# Reviewing a minibinder against a loop-rich DUF488 surface

A surface made mostly of loops offers a binder awkward chemistry: exposed backbone groups and charged side chains, already well solvated by water, lie among aromatic rings and prolines that favor nonpolar company. This was the problem posed by a DUF488 domain-containing protein from Dictyobacteraceae, whose sequence here may represent a single domain. All structures and effects described came from a structure prediction model and may not reflect real binding.

Target sequence: MQQPGKVYALGYANPMIDQKLHEAMTDPRCLLIDIRYRPISRWRPEWRKSTLQATWGTRYIHMQPLGNINYHTPELPIQLADPTECIKELAQLLQSGTSLVLLCACKNYDTCHRRTVVNLLNKAVPNLEVIQ

Starting binder sequence: GEEFAEMVREMFKFAGEDNDDMHEFFRGLTLEEKREFIQAWKANPDAKKSAAIVAYFEKHLKAEEAKEAAKKKKNQ

Backbone model:
């Protein structure tokens, strides 16, 4: 009976992001899943897709379909671009014991689409441990 | 707070180009933090750089506040 991996729901506007990311990625099986619709950052260049790919290699995966297409427009609801296949893939990884960091830019969990992604994963993997 | 204001001030040099990362950052703020974000930009000494940013984010904050007020009326 295998135990599912954990989900670390992290945003890089959190001032503790460096410590939290390194704690999660100490487990060599943990994957960094970038859920930004556009994985850019001129303000914080260390969080650009190209930088994260250089640092983490195959442990970094950008999943644009999990991105919020309404990131410009806070009065519109969060809407993930096309989450179904990505959620299925991540659920299988979790069920196999692989842990995941879900990475976006946002400071706050409750206003971020990473909560939406966590809710979808919880439906697919019961009793999922989520760390913010 | 002071840490939040410093974080916003670090963004000032990127104003007027591609602002997509600022938009995502702003979306992830609470309503109070959005007000603080806008006030920090109003204090920017380069008025040309800040005016368009302030106008854009104020428009969206007002729209979001109107949605929240309408939700409270429906829930009462």
């Amino acid at each position: 009976m295998q135990q599912p991996g954990k989900v670390y729901a992290l945003g890089y506007a959190n001032p503790m992001i460096d410590q939290k990311l390194h704690e999660a990625m100490t487990d060599p099986r943990c994957l960094l899943i970038d859920i930004r619709y556009r994985p850019i950052s001129r303000w914080r260049p260390e969080w650009r897709k190209s930088t994260l790919q250089a640092t983490w290699g195959t442990r970094y995966i950008h999943m644009q379909p999990l991105g919020n297409i309404n990131y410009h427009t806070p009065e519109l609801p969060i809407q993930l671009a096309d989450p179904t296949e990505c959620i299925k893939e991540l659920a299988q990884l979790l069920q196999s014991g692989t842990s995941l960091v879900l990475l976006c830019a946002c400071k706050n969990y409750d206003t971020c689409h990473r909560r939406t992604v966590v809710n979808l994963l919880n439906k697919a993997v019961p009793n999922l441990e989520v760390i913010q | 707070g002071e840490e939040f204001a410093e974080m916003v001030r670090e963004m000032f040099k990127f104003a007027g180009e591609d602002n997509d990362d600022m938009h995502e950052f702003f979306r992830g703020l609470t309503l109070e933090e959005k007000r603080e974000f806008i006030q920090a930009w109003k204090a920017n000494p380069d008025a040309k750089k800040s005016a368009a940013i302030v106008a854009y984010f104020e428009k969206h904050l007002k729209a979001e506040e109107a949605k929240e007020a309408a939700k409270k009326k429906k829930n009462q």

The binder had 76 residues and four helices. Helix 1 lay against target Trp43, helix 2 ran across the site, helix 3 met target Lys107, and helix 4 followed the target loop from His72 to Glu75. Each trial mutated the best design so far, called the parent, and was compared with it.

## The Trp43 patch and the Lys107 edge

Trial 1 made F14Y/L29S, and all told, the variant was predicted to bind far more weakly. In the parent, binder Phe14 in helix 1 rested on target Arg42 and Trp43, while binder Leu29, in the loop after helix 2, lay against target Lys107. Both mutations added polarity at nonpolar contacts, but the variant could not be placed reliably on the target, and their effects could not be separated.

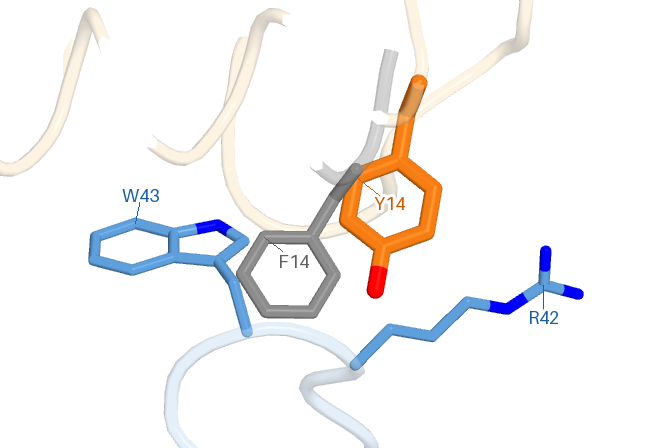
F14Y beside target Arg42 and Trp43, with the old side chain gray, the new one orange and target residues blue. Throughout, dashed lines are the polar contacts of just the one model drawn; a bond that most other predictions lack is treated as absent in the text.

In trial 2, the F25M variant was no different from the parent in predicted binding. Methionine at this helix 2 position covered target Ala13 and Trp43 just as phenylalanine had, suggesting that the patch needed nonpolar bulk more than a ring. Elsewhere, binder Glu3 gained a salt bridge to target Lys107 and binder Phe26 lost touch with target Pro74. Phe25 was retained.

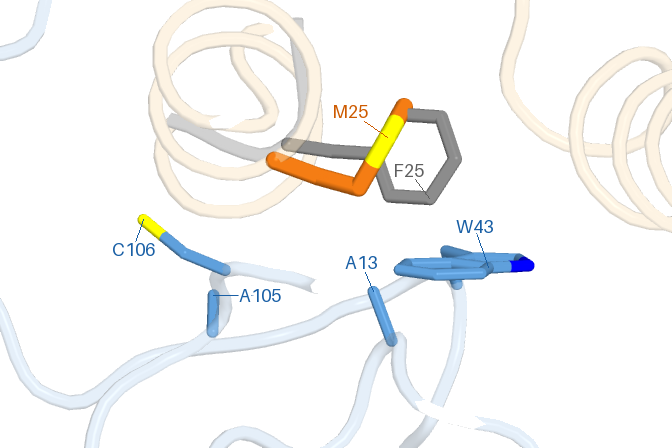
F25M with target Ala13, Trp43, Ala105 and Cys106.

Trial 3 checked E33A/Y56Q in silico, and it looked like a major downgrade. Binder Glu33 in helix 3 had formed a salt bridge with target Lys107 and a hydrogen bond with Asn108, neither possible for alanine. Binder Tyr56 in helix 4 had hydrogen-bonded to the backbone of target His72. No dependable complex emerged, and either mutation could have been responsible.

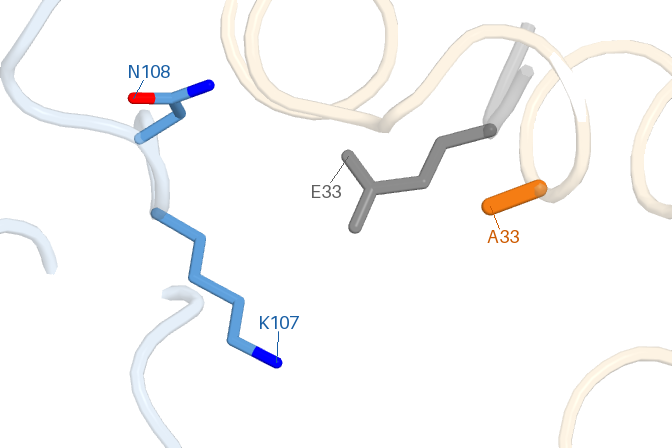
E33A with target Lys107 and Asn108.

## The His72–Glu75 loop and the flanking contacts

Introduced in trial 4, H60Y was a severe predicted setback for binding. Binder His60 in helix 4 had nestled against target Pro74 and Glu75, hydrogen-bonding to the latter. The variant's placement was uncertain, but the longer tyrosine plausibly could neither fit the same space nor reproduce that bond.

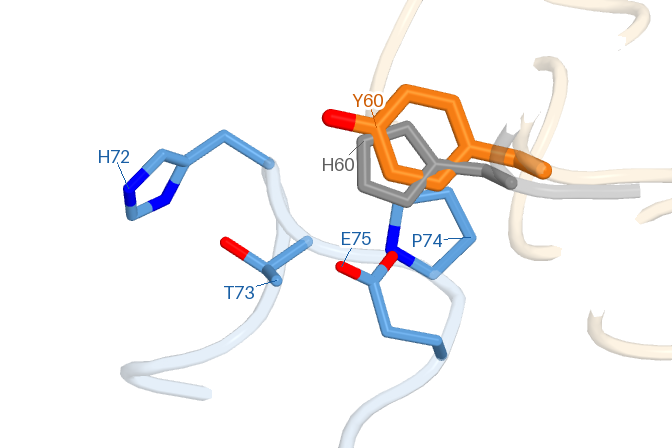
H60Y with target His72, Thr73, Pro74 and Glu75.

Had trial 5's M7K/K67F been adopted, the target would have been held far more weakly, by prediction. Binder Met7 in helix 1 had leaned on target Trp43, while binder Lys67 in helix 4 only grazed target Glu75. The pair put a charge at a nonpolar contact and removed one near an acid. Either might have hurt, and there was no trustworthy binding mode to inspect.

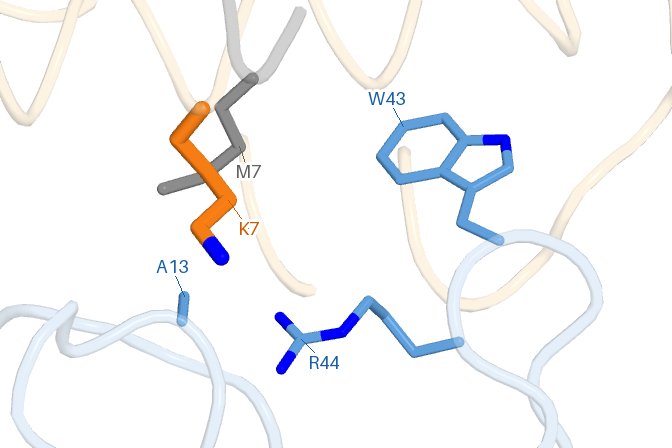
M7K with target Ala13, Trp43 and Arg44.

Trial 6 made L29F, and on balance the variant was expected to bind much more weakly. The contact of binder Leu29 with target Lys107 gave way to an unresolved interface. Since phenylalanine is also hydrophobic, shape was the likelier problem: a rigid ring may have crowded the target or disturbed the binder's own loop.

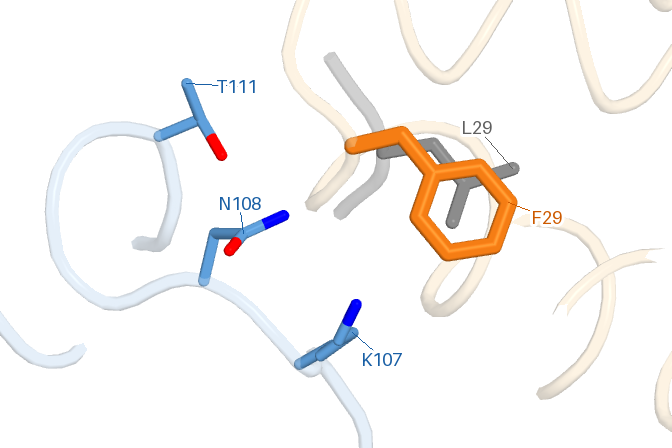
L29F with target Lys107, Asn108 and Thr111.

In trial 7, the Y56F variant was about equal to the parent in modelled binding and was not kept. Removing the hydroxyl cost the hydrogen bond to the target's His72 backbone and left only a glancing contact. That bond therefore appeared dispensable, so the losses in trial 3 more likely involved Glu33 or the ring at position 56.

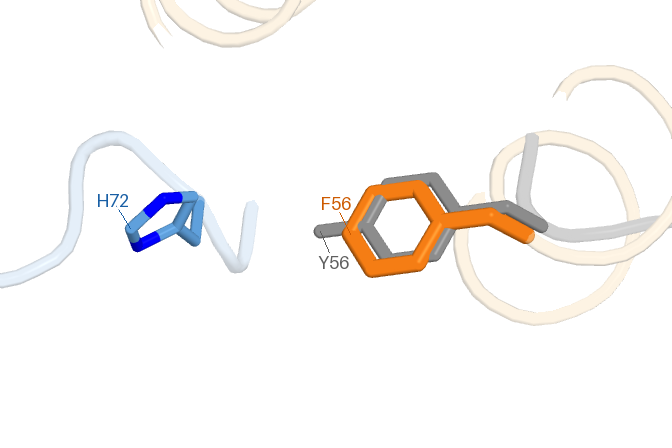
Y56F beside target His72.

## Helix 2 and its surroundings

Trial 8 tested F25I/R27Y computationally, and it looked like a major upgrade, becoming the new parent. Binder Ile25 kept the contacts with target Ala13 and Trp43 and added Ala105. Binder Arg27 had hydrogen-bonded to the backbone of target Asn70, Thr73 and Leu76 while lying against Tyr71 and Pro74. Tyr27 instead fitted against Asn70, Tyr71, Thr73, Pro74 and Ile78, and bonded to the backbone of Leu76 and Ile78.

A broad ring with a polar tip plausibly suited this loop, providing packing while still satisfying backbone groups. Binder Glu3 and Asp21 also gained polar contacts with target Lys107 and Tyr12, respectively. Neither mutation was tested alone, so the credit belonged to the pair.

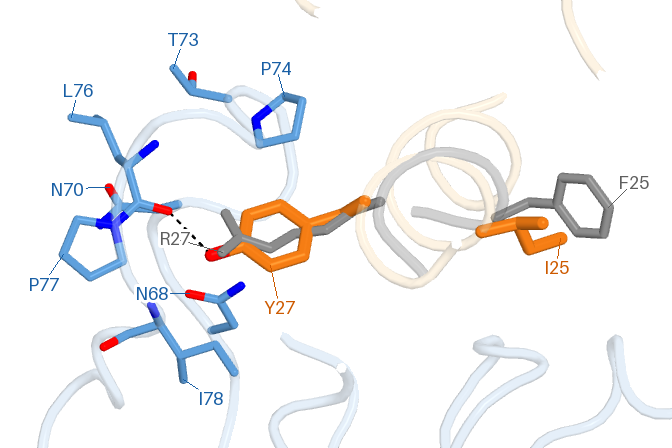
F25I/R27Y with target Asn68, Asn70, Thr73, Pro74, Leu76, Pro77 and Ile78.

Brought into this parent in trial 9, F14G was a predicted setback for binding. Glycine scarcely reached target Arg42 and Trp43, which the binder's phenylalanine had covered, and the salt bridge from binder Glu3 to target Lys107 disappeared. Lost packing was a likely cause, perhaps compounded by glycine's tendency to loosen a helix.

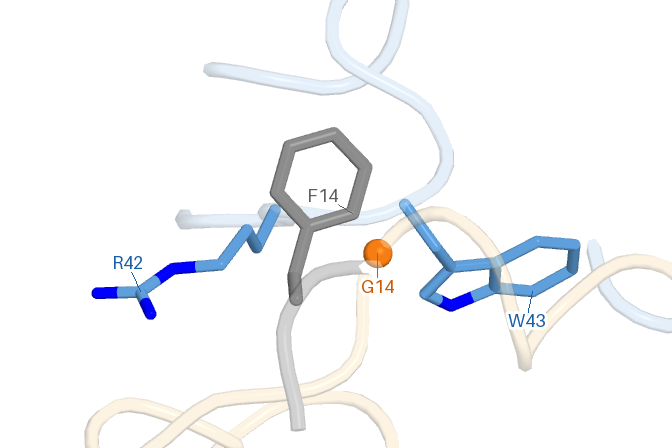
F14G with target Arg42 and Trp43.

Had L29W/K34R been adopted in trial 10, the expected hold on the target would have been far weaker. Binder Leu29 had touched target Lys107, and binder Lys34 in helix 3 had touched target Pro74; the variant found no convincing position. Tryptophan's bulk was a reasonable suspect given L29F, although the arginine could not be cleared.

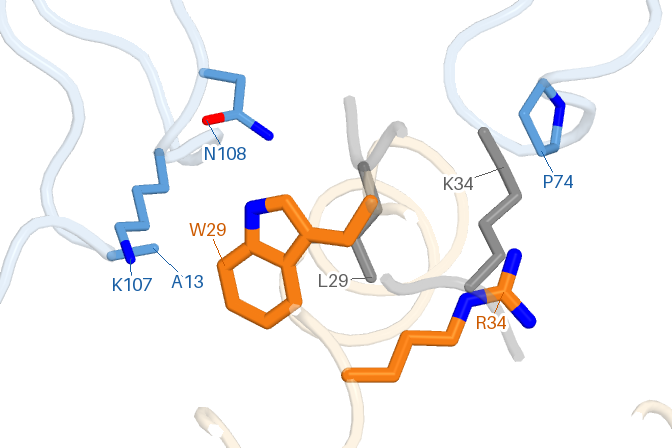
L29W/K34R with target Ala13, Pro74, Lys107 and Asn108.

## The Glu75 rim and the Arg38 side

Trial 11 made E64L, and all told, the variant was predicted to bind no differently. Binder Glu64 in helix 4 had lain against target Pro74 and Glu75, whereas leucine met only Glu75. Neither the charge nor the Pro74 contact seemed important here, and the parent stood.

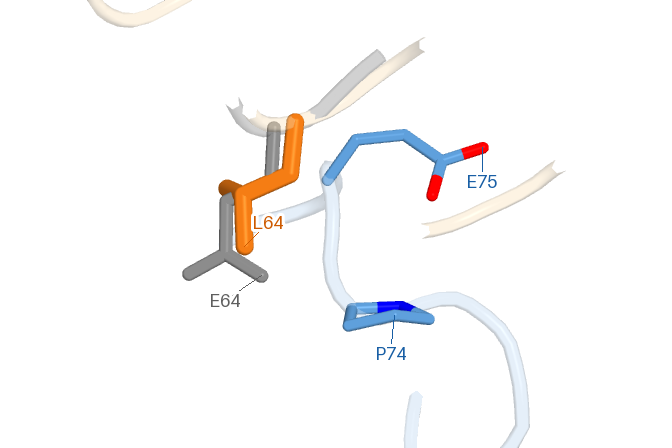
E64L with target Pro74 and Glu75.

In trial 12, the D20P variant was a stronger predicted binder than the parent and replaced it. Proline preserved the packing of binder Asp20 against target Arg38, Ile40 and Tyr71, but gave up a salt bridge to Arg38 and a hydrogen bond to Tyr71. Proline often suits the start of a helix, and it may have steadied helix 2 while offering these neighbors a nonpolar surface. Binder Glu17 and Met22 newly reached target Arg42 and Trp43, and binder Glu24 bonded to the target's Ala105 backbone.

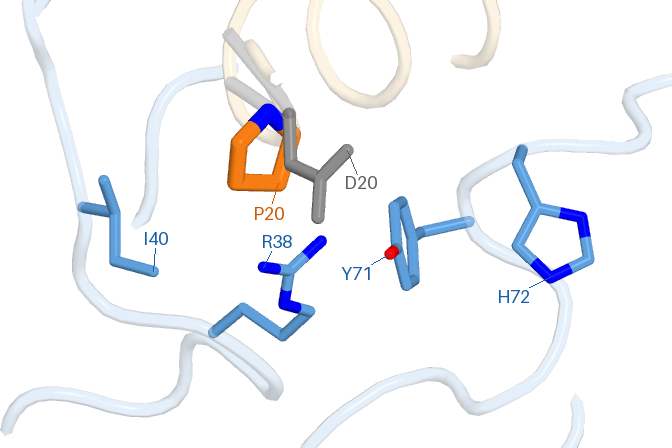
D20P with target Arg38, Ile40, Tyr71 and His72.

Trial 13 checked D18I/E64L in silico, and it looked like a downgrade. Binder Asp18, in the loop before helix 2, had made a salt bridge to target Arg38 and a backbone hydrogen bond to Arg42; isoleucine made no lasting contact. Leu64 still met target Pro74 and Glu75. Because E64L had been neutral on the previous parent, D18I was the likelier cause, perhaps because Arg38 had already lost its acidic partner at binder position 20.

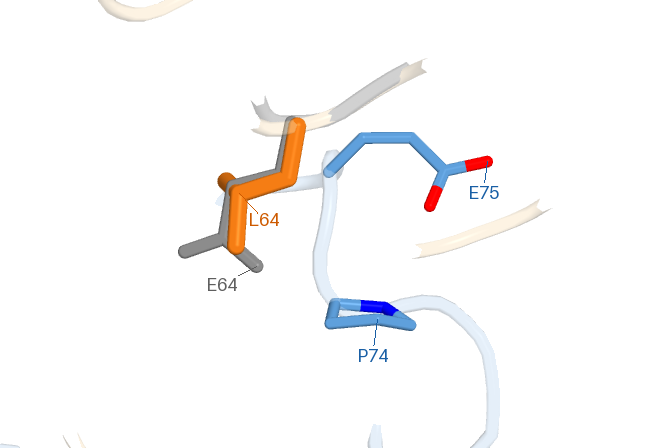
E64L with target Pro74 and Glu75.

Introduced in trial 14, K67Q was a neutral change for predicted binding and was not carried forward. Like the lysine in this parent, glutamine rested on target Glu75 and hydrogen-bonded to its backbone. A neutral donor apparently served as well as a charged one.

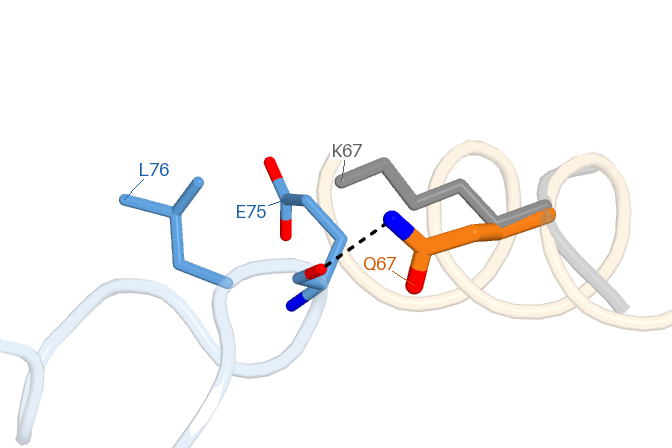
K67Q with target Glu75 and Leu76.

## Helix 2 and helix 1

With trial 15's D21I/Y27L, the target would have been held far more weakly, according to the model. Binder Asp21 had hydrogen-bonded to target Tyr12, Ser41 and Trp43, and binder Tyr27 had fitted into the target's Asn70–Ile78 loop. Neither replacement side chain could hydrogen-bond, which may explain why no reliable complex formed, though the cost of each remained unknown.

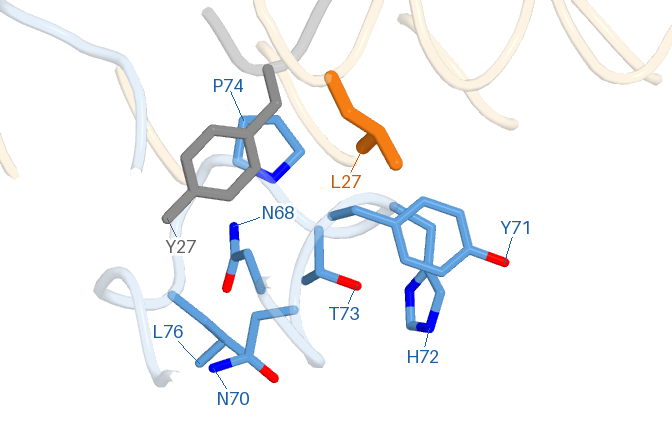
Y27L, with the variant laid onto the parent's pose, beside target Asn68, Asn70, Tyr71, His72, Thr73, Pro74 and Leu76.

Trial 16 made F12M, and overall the variant was expected to bind about as well as the parent, which was retained. Neither residue at this helix 1 position consistently touched the target. Binder Asn19 gained bonds to the backbone of target Arg42 and Trp43 while binder Asp18 lost its bond to Arg42, with no evident net effect.

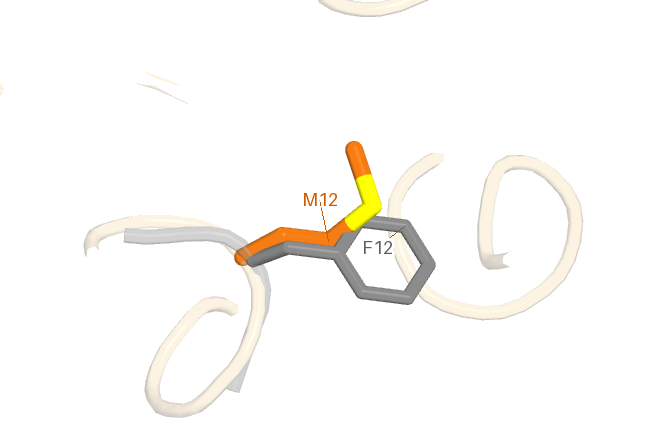
F12M, with no target residue close enough to be drawn.

## What the target wants

The best design carried D20P/F25I/R27Y. It was predicted to bind far better than the starting design, with a confidently modelled interface.

Final binder sequence: GEEFAEMVREMFKFAGEDNPDMHEIFYGLTLEEKREFIQAWKANPDAKKSAAIVAYFEKHLKAEEAKEAAKKKKNQ

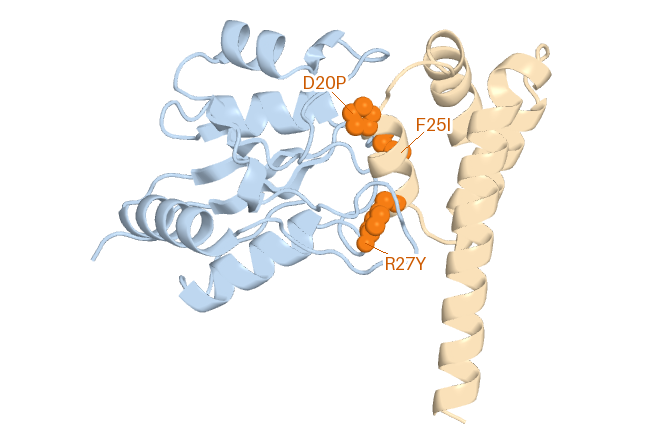
The whole final complex, with the target pale blue, the binder pale orange and side chains differing from the start shown as orange spheres.

The predictions favored nonpolar cover for target Trp43, supplied by binder Met7, Met11, Phe14 and Ile25, and proline at binder position 20 against target Arg38, Ile40 and Tyr71. They favored binder Tyr27 in the target's Asn70–Ile78 loop, although it was only introduced together with Ile25. They also supported keeping binder His60 at target Glu75 and, less directly, the binder's acids: Asp18 for Arg38, Asp21 for Tyr12, Ser41 and Trp43, and Glu33 for Lys107 and Asn108.

Binder positions 12, 56, 64 and 67 each tolerated a substitution without predicted gain. The changes to avoid were aromatic bulk in place of Leu29, tyrosine in place of His60, removal of the Phe14 side chain and, on the evidence of paired mutations, nonpolar replacements for those acids.